Nanobody variants against holo-[acyl-carrier-protein] synthase

The target is a bacterial holo-[acyl-carrier-protein] synthase: MIVGLGIDLVEIERIRRAMKNPRFVYRILTDSERALCTTPARVAGRWAAKEAVYKAVGLPLCWHDIEILQDHLGAPRVQIHSHQYDGKRLRLQVSITHERSHAAAVATLERVVMQVPTVS

The starting binder is a nanobody of 120 residues: QLQLQESGPGLVKPSETLSLTCTVSGGSILDSSGEWGWIRQPPGKGLEWIGVIISFEMARYNPSLENRVTISVDTSKNQFSLKLSSVTAADTAVYYCARGKTIRGHFDHRGQGTLVTVSS

Here is the predicted structure of the unmutated complex.
């Protein structure tokens, strides 16, 4: 059952200007994320994704509490670093897209119920 | 010790723009640890998050206020500001400036607050 949903859209040029302050990227991204996100477009994607996750989860998360890395196929993999987040009962998914001047992301939060397999 | 002080008019006419300034002392708004923002408390109600600005370029606003609010920074004066356009009586509140650590809603320092009344 979906219990949270978030979406965000950000202009890449706003991110590019913010990146002129070197503290910006360190404030928003973890060390592992910075290794993956070296362009304004990629940073903008992570910004939008973290905003979307924040809206979907509804907990008091900091920027580094939300970490968005990649699996070996390049798909985004989100992890929440907070004691308030019950990752055993929740499934969080993120999708990121770019269009010329903008980055957008959507996040869905589901409550996972373990069910005994049945023939139905 | 970090101190934040709100200043601005205590009375604003309906349809006009509410404008407040926060002066930071005992520390610098250039400090990489802070997001700078505004909250308000309408009479007899709980605190409402207005928005924050990070790295002096990236602002995030409460969606219910997004089309009417602007937060900006003046680093030369160690100040940041709030503008809320098209005010109504519903915007009457005690306004606090603050330094935050979360994407929304968690501040570790705030000012004493200033009452702004919207009345003709």
């Amino acid at each position: 059952m979906i219990v949270g949903l978030g979406i965000d859209l950000v202009e890449i040029e706003r991110i590019r200007r913010a990146m002129k302050n070197p503290r910006f990227v360190y404030r928003i991204l973890t060390d592992s994320e910075r290794a993956l996100c070296t362009t304004p477009a990629r940073v903008a994607g992570r910004w939008a994704a973290k905003e979307a996750v924040y809206k979907a989860v509804g907990l008091p998360l900091c920027w580094h509490d939300i970490e968005i890395l990649q699996d070996h196929l390049g798909a985004p993999r989100v992890q929440i670093h907070s004691h308030q987040y019950d990752g055993k009962r929740l499934r969080l998914q993120v999708s990121i897209t770019h269009e010329r001047s903008h980055a957008a992301a959507v996040a869905t939060l589901e409550r996972v119920v373990m069910q005994v397999p049945t023939v139905s | 010790q970090l101190q934040l002080q709100e200043s601005g008019p205590g009375l604003v006419k309906p349809s006009e723009t509410l404008s407040l300034t926060c002066t930071v002392s005992g520390g610098s708004i250039l400090d990489s640890s802070g997001e700078w923002g505004w909250i308000r408390q309408p009479p007899g109600k709980g605190l409402e998050w207005i928005g924050v600005i990070i790295s002096f370029e990236m602002a995030r606003y409460n969606p219910s206020l997004e089309n009417r609010v602007t937060i900006s920074v003046d680093t030369s004066k160690n100040q940041f500001s709030l503008k809320l356009s098209s005010v109504t009586a519903a915007d009457t509140a005690v306004y606090y400036c603050a330094r935050g650590k979360t994407i929304r809603g968690h501040f570790d320092h705030r000012g004493q607050g200033t009452l702004v009344t919207v009345s003709s």

The site is mostly helical. On the target, Ile15, Phe24, Trp47, Tyr54 and Trp63 offer hydrophobic surface, accompanied by the charged Arg14, Arg17, Arg23, Arg27 and Glu51. The nanobody's CDR1 loop meets Arg23 and Arg27, its CDR2 spans the site from Arg17 across Phe24 and Trp47 to Glu51, and its CDR3 lies against Tyr54 and the stretch from Pro60 to Trp63. Numbering runs sequentially along each chain and follows no antibody scheme.

Nothing here is measured experimentally: both the structures and the effects on binding are computational predictions. Each variant is built on the running best, initially the starting binder.

1. Ser55→Val, Glu57→Gln and Lys101→Val are likely a setback. In the starting binder, Ser55 rests against target Phe24, Glu57 forms a salt bridge with target Arg17, and Lys101 grazes target Cys62. Glutamine keeps the shape of glutamate without its charge, which may be the cost, but the variant cannot be placed reliably enough to check.

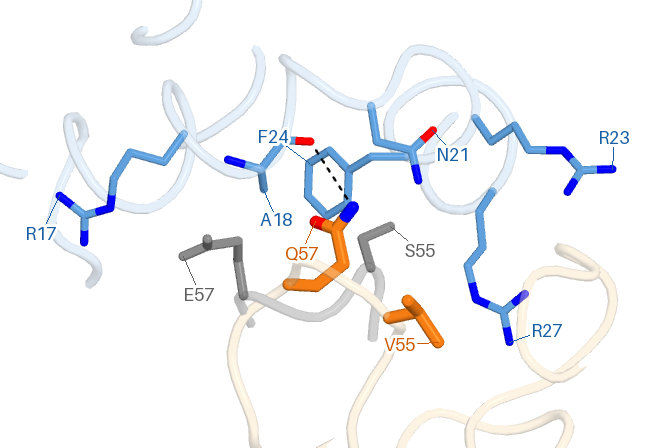
Glu57→Gln and Ser55→Val near target Arg17, Ala18 and Phe24, with old side chains in gray, new ones in orange and target residues in blue. These views use one predicted model apiece and draw its polar contacts as dashes; a bond that most other predictions lack is treated as absent in the text.

2. The binder with Ala59→Val, Thr102→Leu and Ile103→Leu is predicted to outbind the running best, and takes its place. Val59 brushes target Trp47, Leu102 gives up threonine's contacts with target Pro60 and Leu61, and Leu103 stays against target Cys62 and Trp63. The pose shifts, letting binder Arg60 hydrogen-bond to the backbone of target Leu61 and bringing binder Pro63 onto target Tyr54. The gain may owe more to this reseating than to any new side chain.

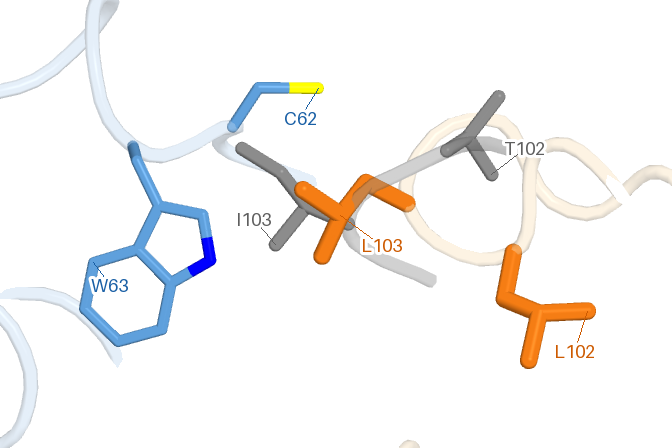
Ile103→Leu and Thr102→Leu with target Cys62 and Trp63, the old binder overlaid on the new pose.

3. For predicted binding, Met58→Asp is very harmful. The methionine nestles among target Arg14, Ile15, Phe24 and Trp47, and the variant has no dependable pose. Aspartate is shorter and costly to strip of water, so it probably suits this greasy pocket poorly.

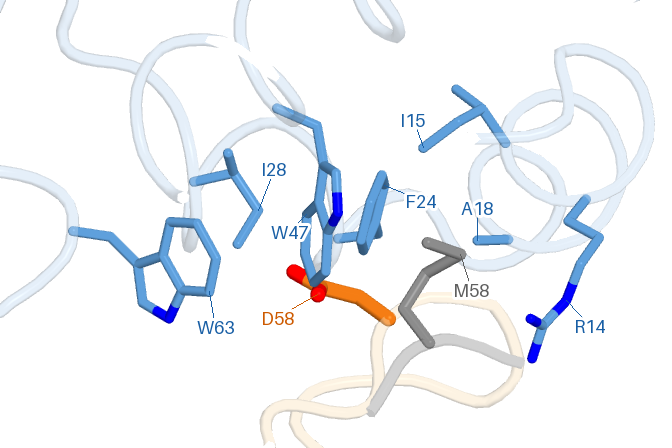
Met58→Asp among target Arg14, Ile15, Phe24 and Trp47, the variant overlaid on the earlier pose.

4. Glu57→Val, Val59→Thr and Arg60→Thr are likely a step backward. Binder Glu57 and Arg60 pair with target Arg17 and Glu51 respectively, while Val59 has little contact to lose. The new arrangement is uncertain, but neutral side chains cannot keep those salt bridges, which plausibly explains the decline.

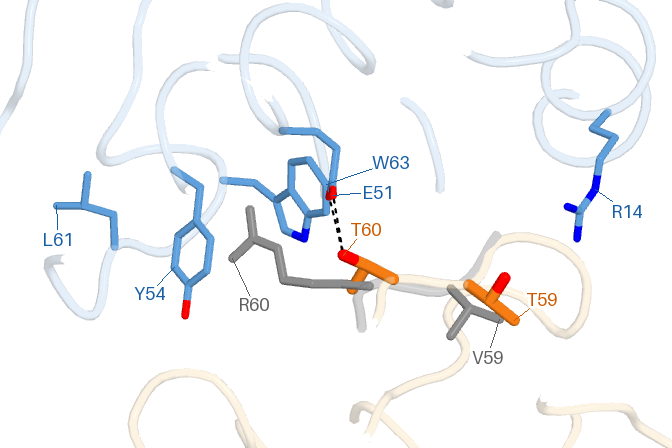
Arg60→Thr and Val59→Thr near target Glu51, Tyr54, Leu61 and Trp63.

5. The binder with Met58→Asp, Val59→Lys and Arg60→Tyr is expected to underperform the running best by a wide margin. Charge again replaces the methionine beside target Phe24 and Trp47, and tyrosine cannot reproduce arginine's ion pair with target Glu51. No clear binding mode emerges. The aspartate could be enough to explain this, given variant 3.

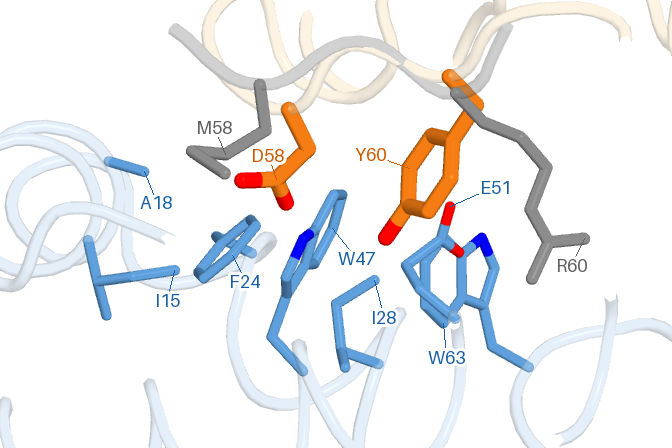
Arg60→Tyr and Met58→Asp with target Phe24, Trp47 and Glu51, the variant overlaid on the earlier pose.

6. For modelled binding, Ser32→Tyr is beneficial, and it is carried forward. The serine lies against target Arg23 and bonds through its backbone to target Arg27, whereas the tyrosine makes no lasting contact. Its neighbor Ser33, however, gains hydrogen bonds to target Asn21 and Arg27. The benefit seems indirect, perhaps coming from how CDR1 settles.

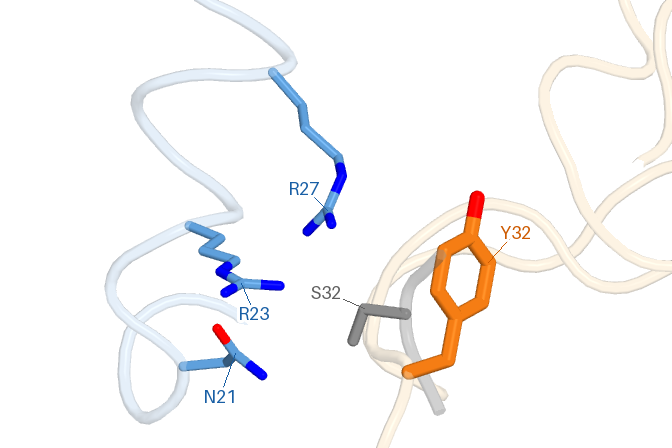
Ser32→Tyr near target Asn21, Arg23 and Arg27.

7. Ser33→Gly, Ser55→Pro and Glu57→Arg are likely a major setback. With no trustworthy pose, the old contacts are the only guide. Glycine removes a hydroxyl that bonds to target Asn21 and Arg27, proline constrains the backbone beside target Phe24, and arginine puts a positive charge where the binder faces target Arg17. Any of these could hurt.

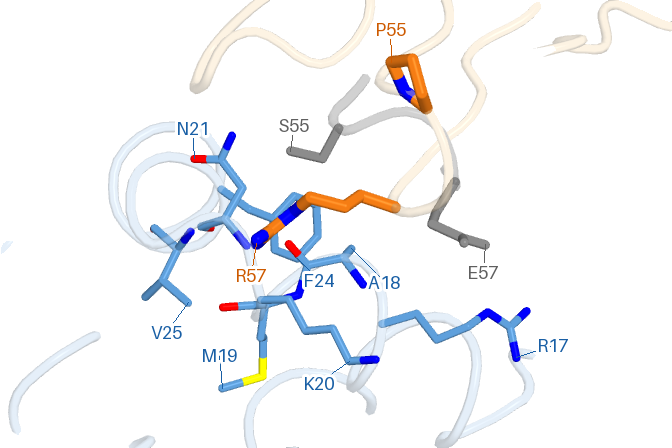
Glu57→Arg and Ser55→Pro near target Arg17, Ala18 and Phe24, the variant overlaid on the earlier pose.

8. The binder with Gly34→Glu, Phe56→Glu and Val59→Ala is predicted to outbind the running best, and all three mutations are kept. Glu34 makes a backbone hydrogen bond to target Arg27, which glycine only skims. Position 56 still has no stable contact, and position 59, alanine once more, stays at the edge of target Trp47. Binder Asp31 gains a backbone bond to target Arg23 and Tyr32 settles against target Asn21 and Arg23, although Ser33 loses its recent bonds. Added negative charge may also suit this arginine-rich surface.

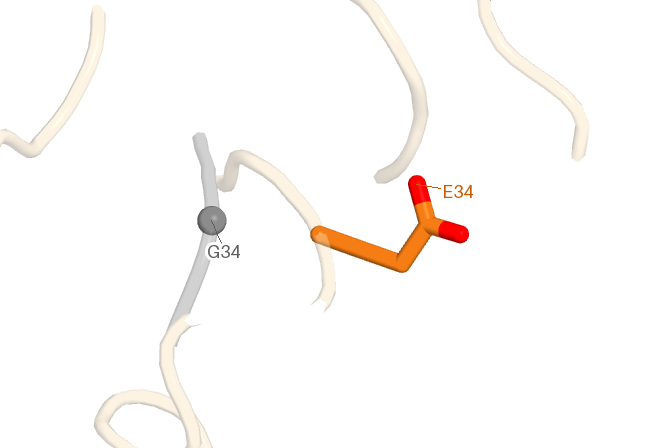
Gly34→Glu, the old binder overlaid on the new pose, with no target residue near enough to draw.

9. For computed binding, Glu34→Leu, Glu57→Val and Leu103→Met are very harmful. Val57 keeps the backbone bond to target Arg14 but forfeits the salt bridge to Arg17. Binder positions 31, 32 and 34 lose their backbone bonds to target Arg23 or Arg27, while Met103 leans on target Cys62. A looser hold on the target's arginines is a reasonable explanation.

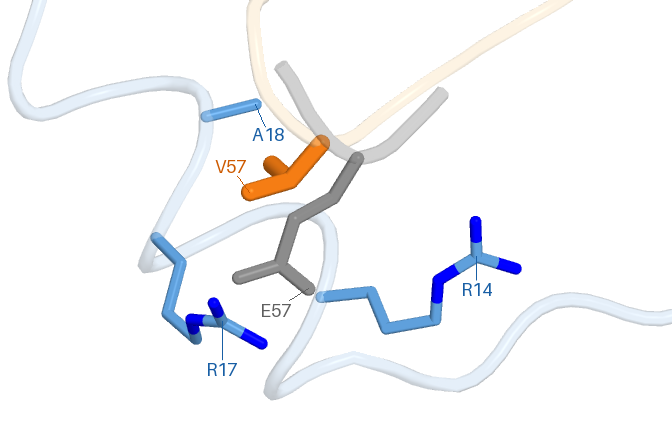
Glu57→Val beside target Arg14, Arg17 and Ala18.

10. Leu30→Asp, Ile53→Asn and Arg60→Gln are likely a large setback. Asp30 gains a salt bridge to target Arg23, and position 53 remains marginal. Gln60 manages a hydrogen bond to target Glu51 but lacks arginine's salt bridge and its contacts with target Tyr54, Leu61 and Trp63. The pose moves, and binder Tyr32 leaves target Asn21 and Phe24. These losses apparently outweigh the new ion pair.

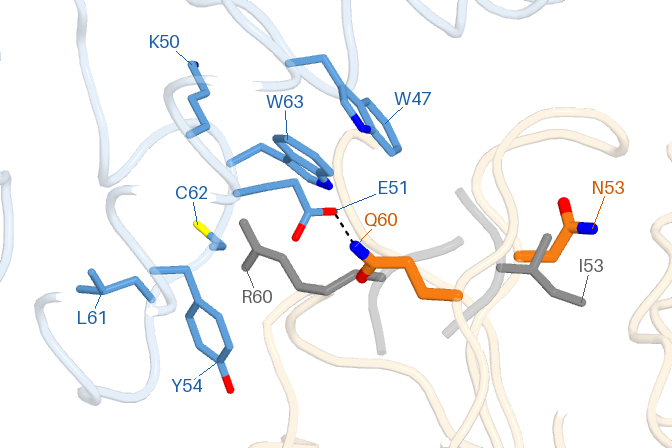
Arg60→Gln and Ile53→Asn with target Trp47, Glu51, Tyr54 and Trp63.

11. The binder with Leu30→Val, Ile54→Val and Ser55→Phe is expected to fall far short of the running best. Leu30 is peripheral, but Ile54 fits against target Phe24, Arg27, Trp47 and Trp63, and Ser55 also adjoins Phe24. Valine at 54 may leave a gap while phenylalanine crowds the space next door, though the variant's placement is too uncertain to show it.

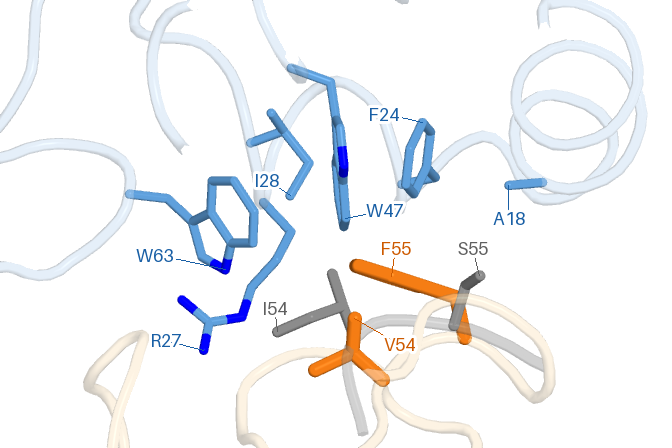
Ile54→Val and Ser55→Phe among target Phe24, Arg27, Trp47 and Trp63.

12. For predicted binding, Glu34→Gly, Glu57→Val and Arg60→Thr are strongly detrimental. In a shifted pose, Gly34 lets go of target Arg27, Val57 rests on target Ala18, and Thr60 scarcely reaches target Arg14. The salt bridges to target Arg17 and Glu51 are gone, and these small neutral residues seem to offer little in exchange.

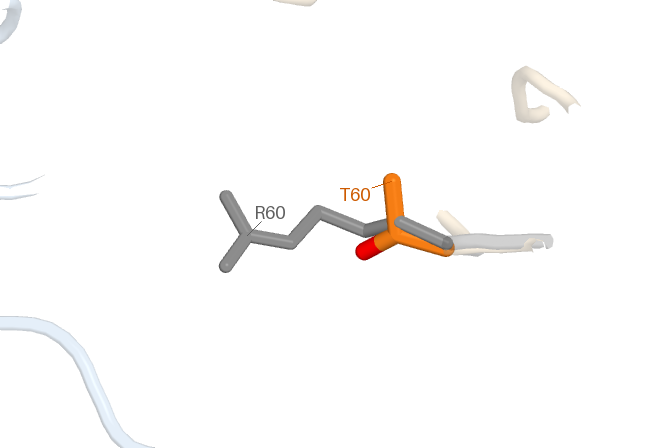
Arg60→Thr, the old binder overlaid on the new pose, with no target residue near enough to draw.

13. Ser55→Val, Met58→Leu and Leu103→Trp are likely a serious setback. Leu58 keeps target Phe24 and Trp47 but misses Arg14 and Ile15, which the unbranched methionine reaches. Val55 adds contact with target Ala18, and Trp103 spreads over target Pro60, Leu61 and Cys62, yet binder Tyr32 and Glu34 lose contacts with target Arg27. Extra packing elsewhere does not appear to repay a poorer fit at position 58 and in CDR1.

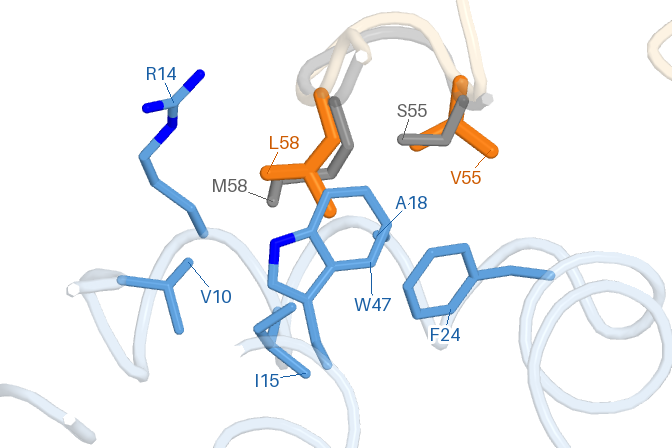
Met58→Leu and Ser55→Val near target Arg14, Ile15, Phe24 and Trp47.

14. The binder with Leu103→Met is predicted to underperform the running best. Leucine lightly touches target Pro60, Cys62 and Trp63, and methionine does the same except at Trp63. Such faint contacts do not really explain the difference.

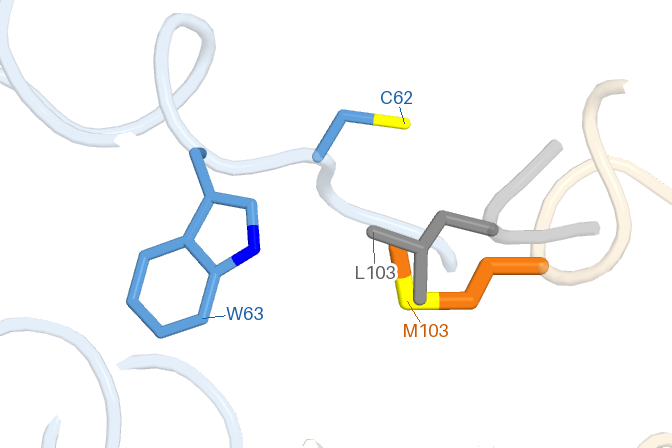
Leu103→Met beside target Cys62 and Trp63.

15. For modelled binding, Leu30→Thr, Glu57→Asp and Arg60→Trp are very harmful. Aspartate keeps its charge but has less reach toward target Arg17, and tryptophan offers target Glu51 a rigid, neutral ring in place of a flexible cation. Both are likelier causes than the change at peripheral Leu30, but there is no reliable pose to confirm that.

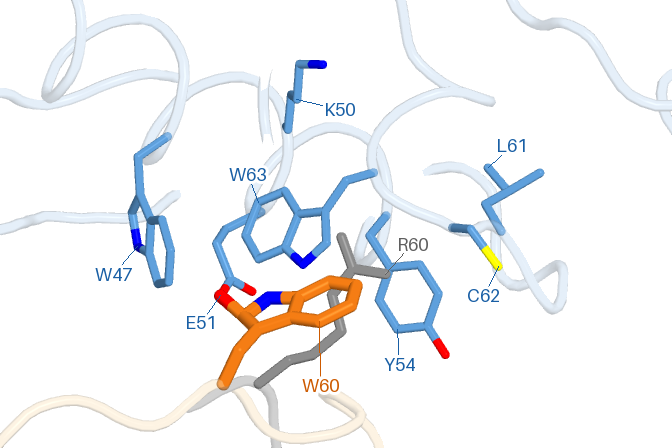
Arg60→Trp among target Trp47, Glu51, Tyr54 and Trp63.

16. Tyr32→Phe, Ser33→Gly and Glu57→Thr are likely a big step backward. In the running best, Tyr32 lies against target Asn21, Arg23, Phe24 and Arg27, of which Phe32 retains only Arg23. Thr57 preserves the backbone bond to target Arg14 but loses Arg17. Glycine may also loosen CDR1, so the missing tyrosine hydroxyl cannot be singled out.

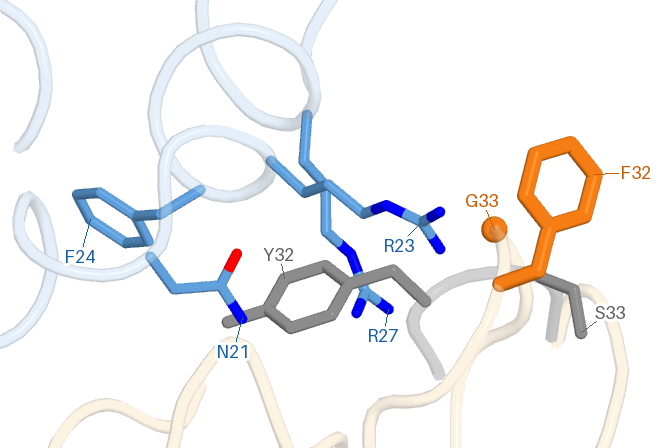
Tyr32→Phe and Ser33→Gly near target Asn21, Arg23, Phe24 and Arg27.

17. The binder with Ser33→Tyr, Ile54→Ala and Ala59→Asn is expected to trail far behind the running best. Ser33 and Ala59 make little or no contact, whereas Ile54 sits against target Phe24, Trp47 and Trp63. The variant finds no convincing pose. Alanine probably leaves those rings poorly covered, though added bulk at the other positions may contribute.

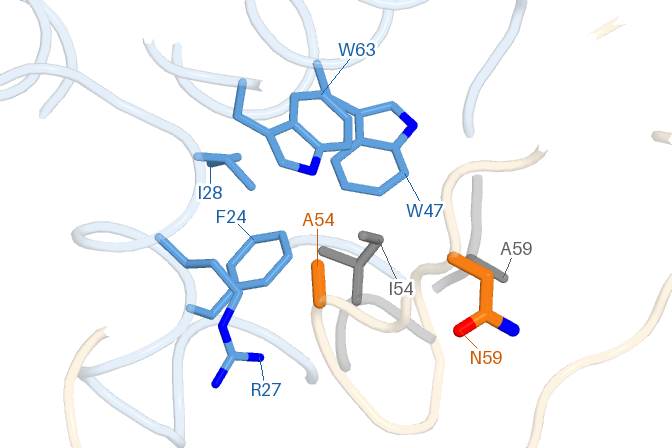
Ile54→Ala and Ala59→Asn with target Phe24, Arg27, Trp47 and Trp63.

18. For computed binding, Leu30→Ile, Asp31→Phe and Glu34→Asp are highly damaging. Ile30 has no steady partner, the backbone bond at position 31 moves from target Arg23 to Arg27, and Asp34 only grazes that arginine. Binder Glu35 gains a salt bridge to target Arg27, but Tyr32 loses its hold there and Ser55 comes off target Phe24. The rearranged CDR1 appears to fit less well.

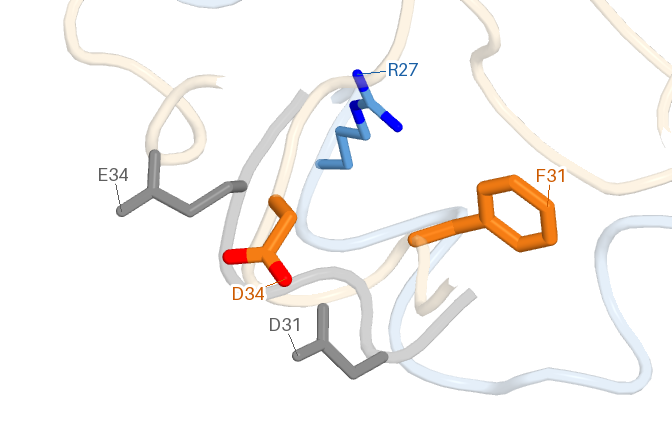
Asp31→Phe and Glu34→Asp with target Arg27, the old binder overlaid on the new pose.

The best design overall is variant 8: QLQLQESGPGLVKPSETLSLTCTVSGGSILDYSEEWGWIRQPPGKGLEWIGVIISEEMARYNPSLENRVTISVDTSKNQFSLKLSSVTAADTAVYYCARGKLLRGHFDHRGQGTLVTVSS

It carries Ser32→Tyr, Gly34→Glu, Phe56→Glu, Thr102→Leu and Ile103→Leu. It is predicted to bind far better than the starting nanobody, and its interface is modelled with confidence.

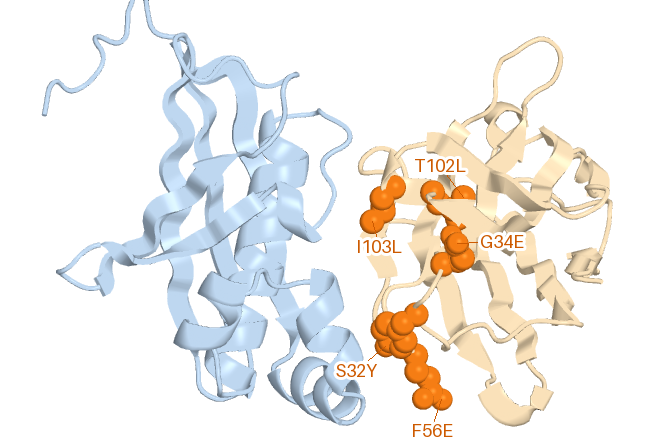
The final complex, with the target in pale blue, the binder in pale orange and side chains that differ from the start as orange spheres.

Against this target, the predictions favor a hydrophobic center in CDR2 flanked by complementary charges. Binder Ile54 and Met58 cover the patch around target Phe24 and Trp47, with a small Ser55 alongside. Long, charged side chains sit on either side: Glu57 for target Arg17, and Arg60 for target Glu51 and the nearby Tyr54 and Trp63. Of these binder positions, only 58 is mutated alone, so the case for the others rests on contacts and combined mutations.

Around that center, the predictions favor tyrosine at 32 in an acidic CDR1 whose backbone can bond to target Arg23 and Arg27, and leucine over methionine at 103. In the final model, framework Trp49 and Pro63 add packing against target Tyr54, while binder Glu66 and Arg104 pair with target Lys55 and Asp65 respectively. The changes to avoid are aspartate at 58, a smaller residue at 54, bulk or proline at 55, and loss of charge or reach at 57 and 60. A new salt bridge elsewhere looks like a poor trade if established contacts give way.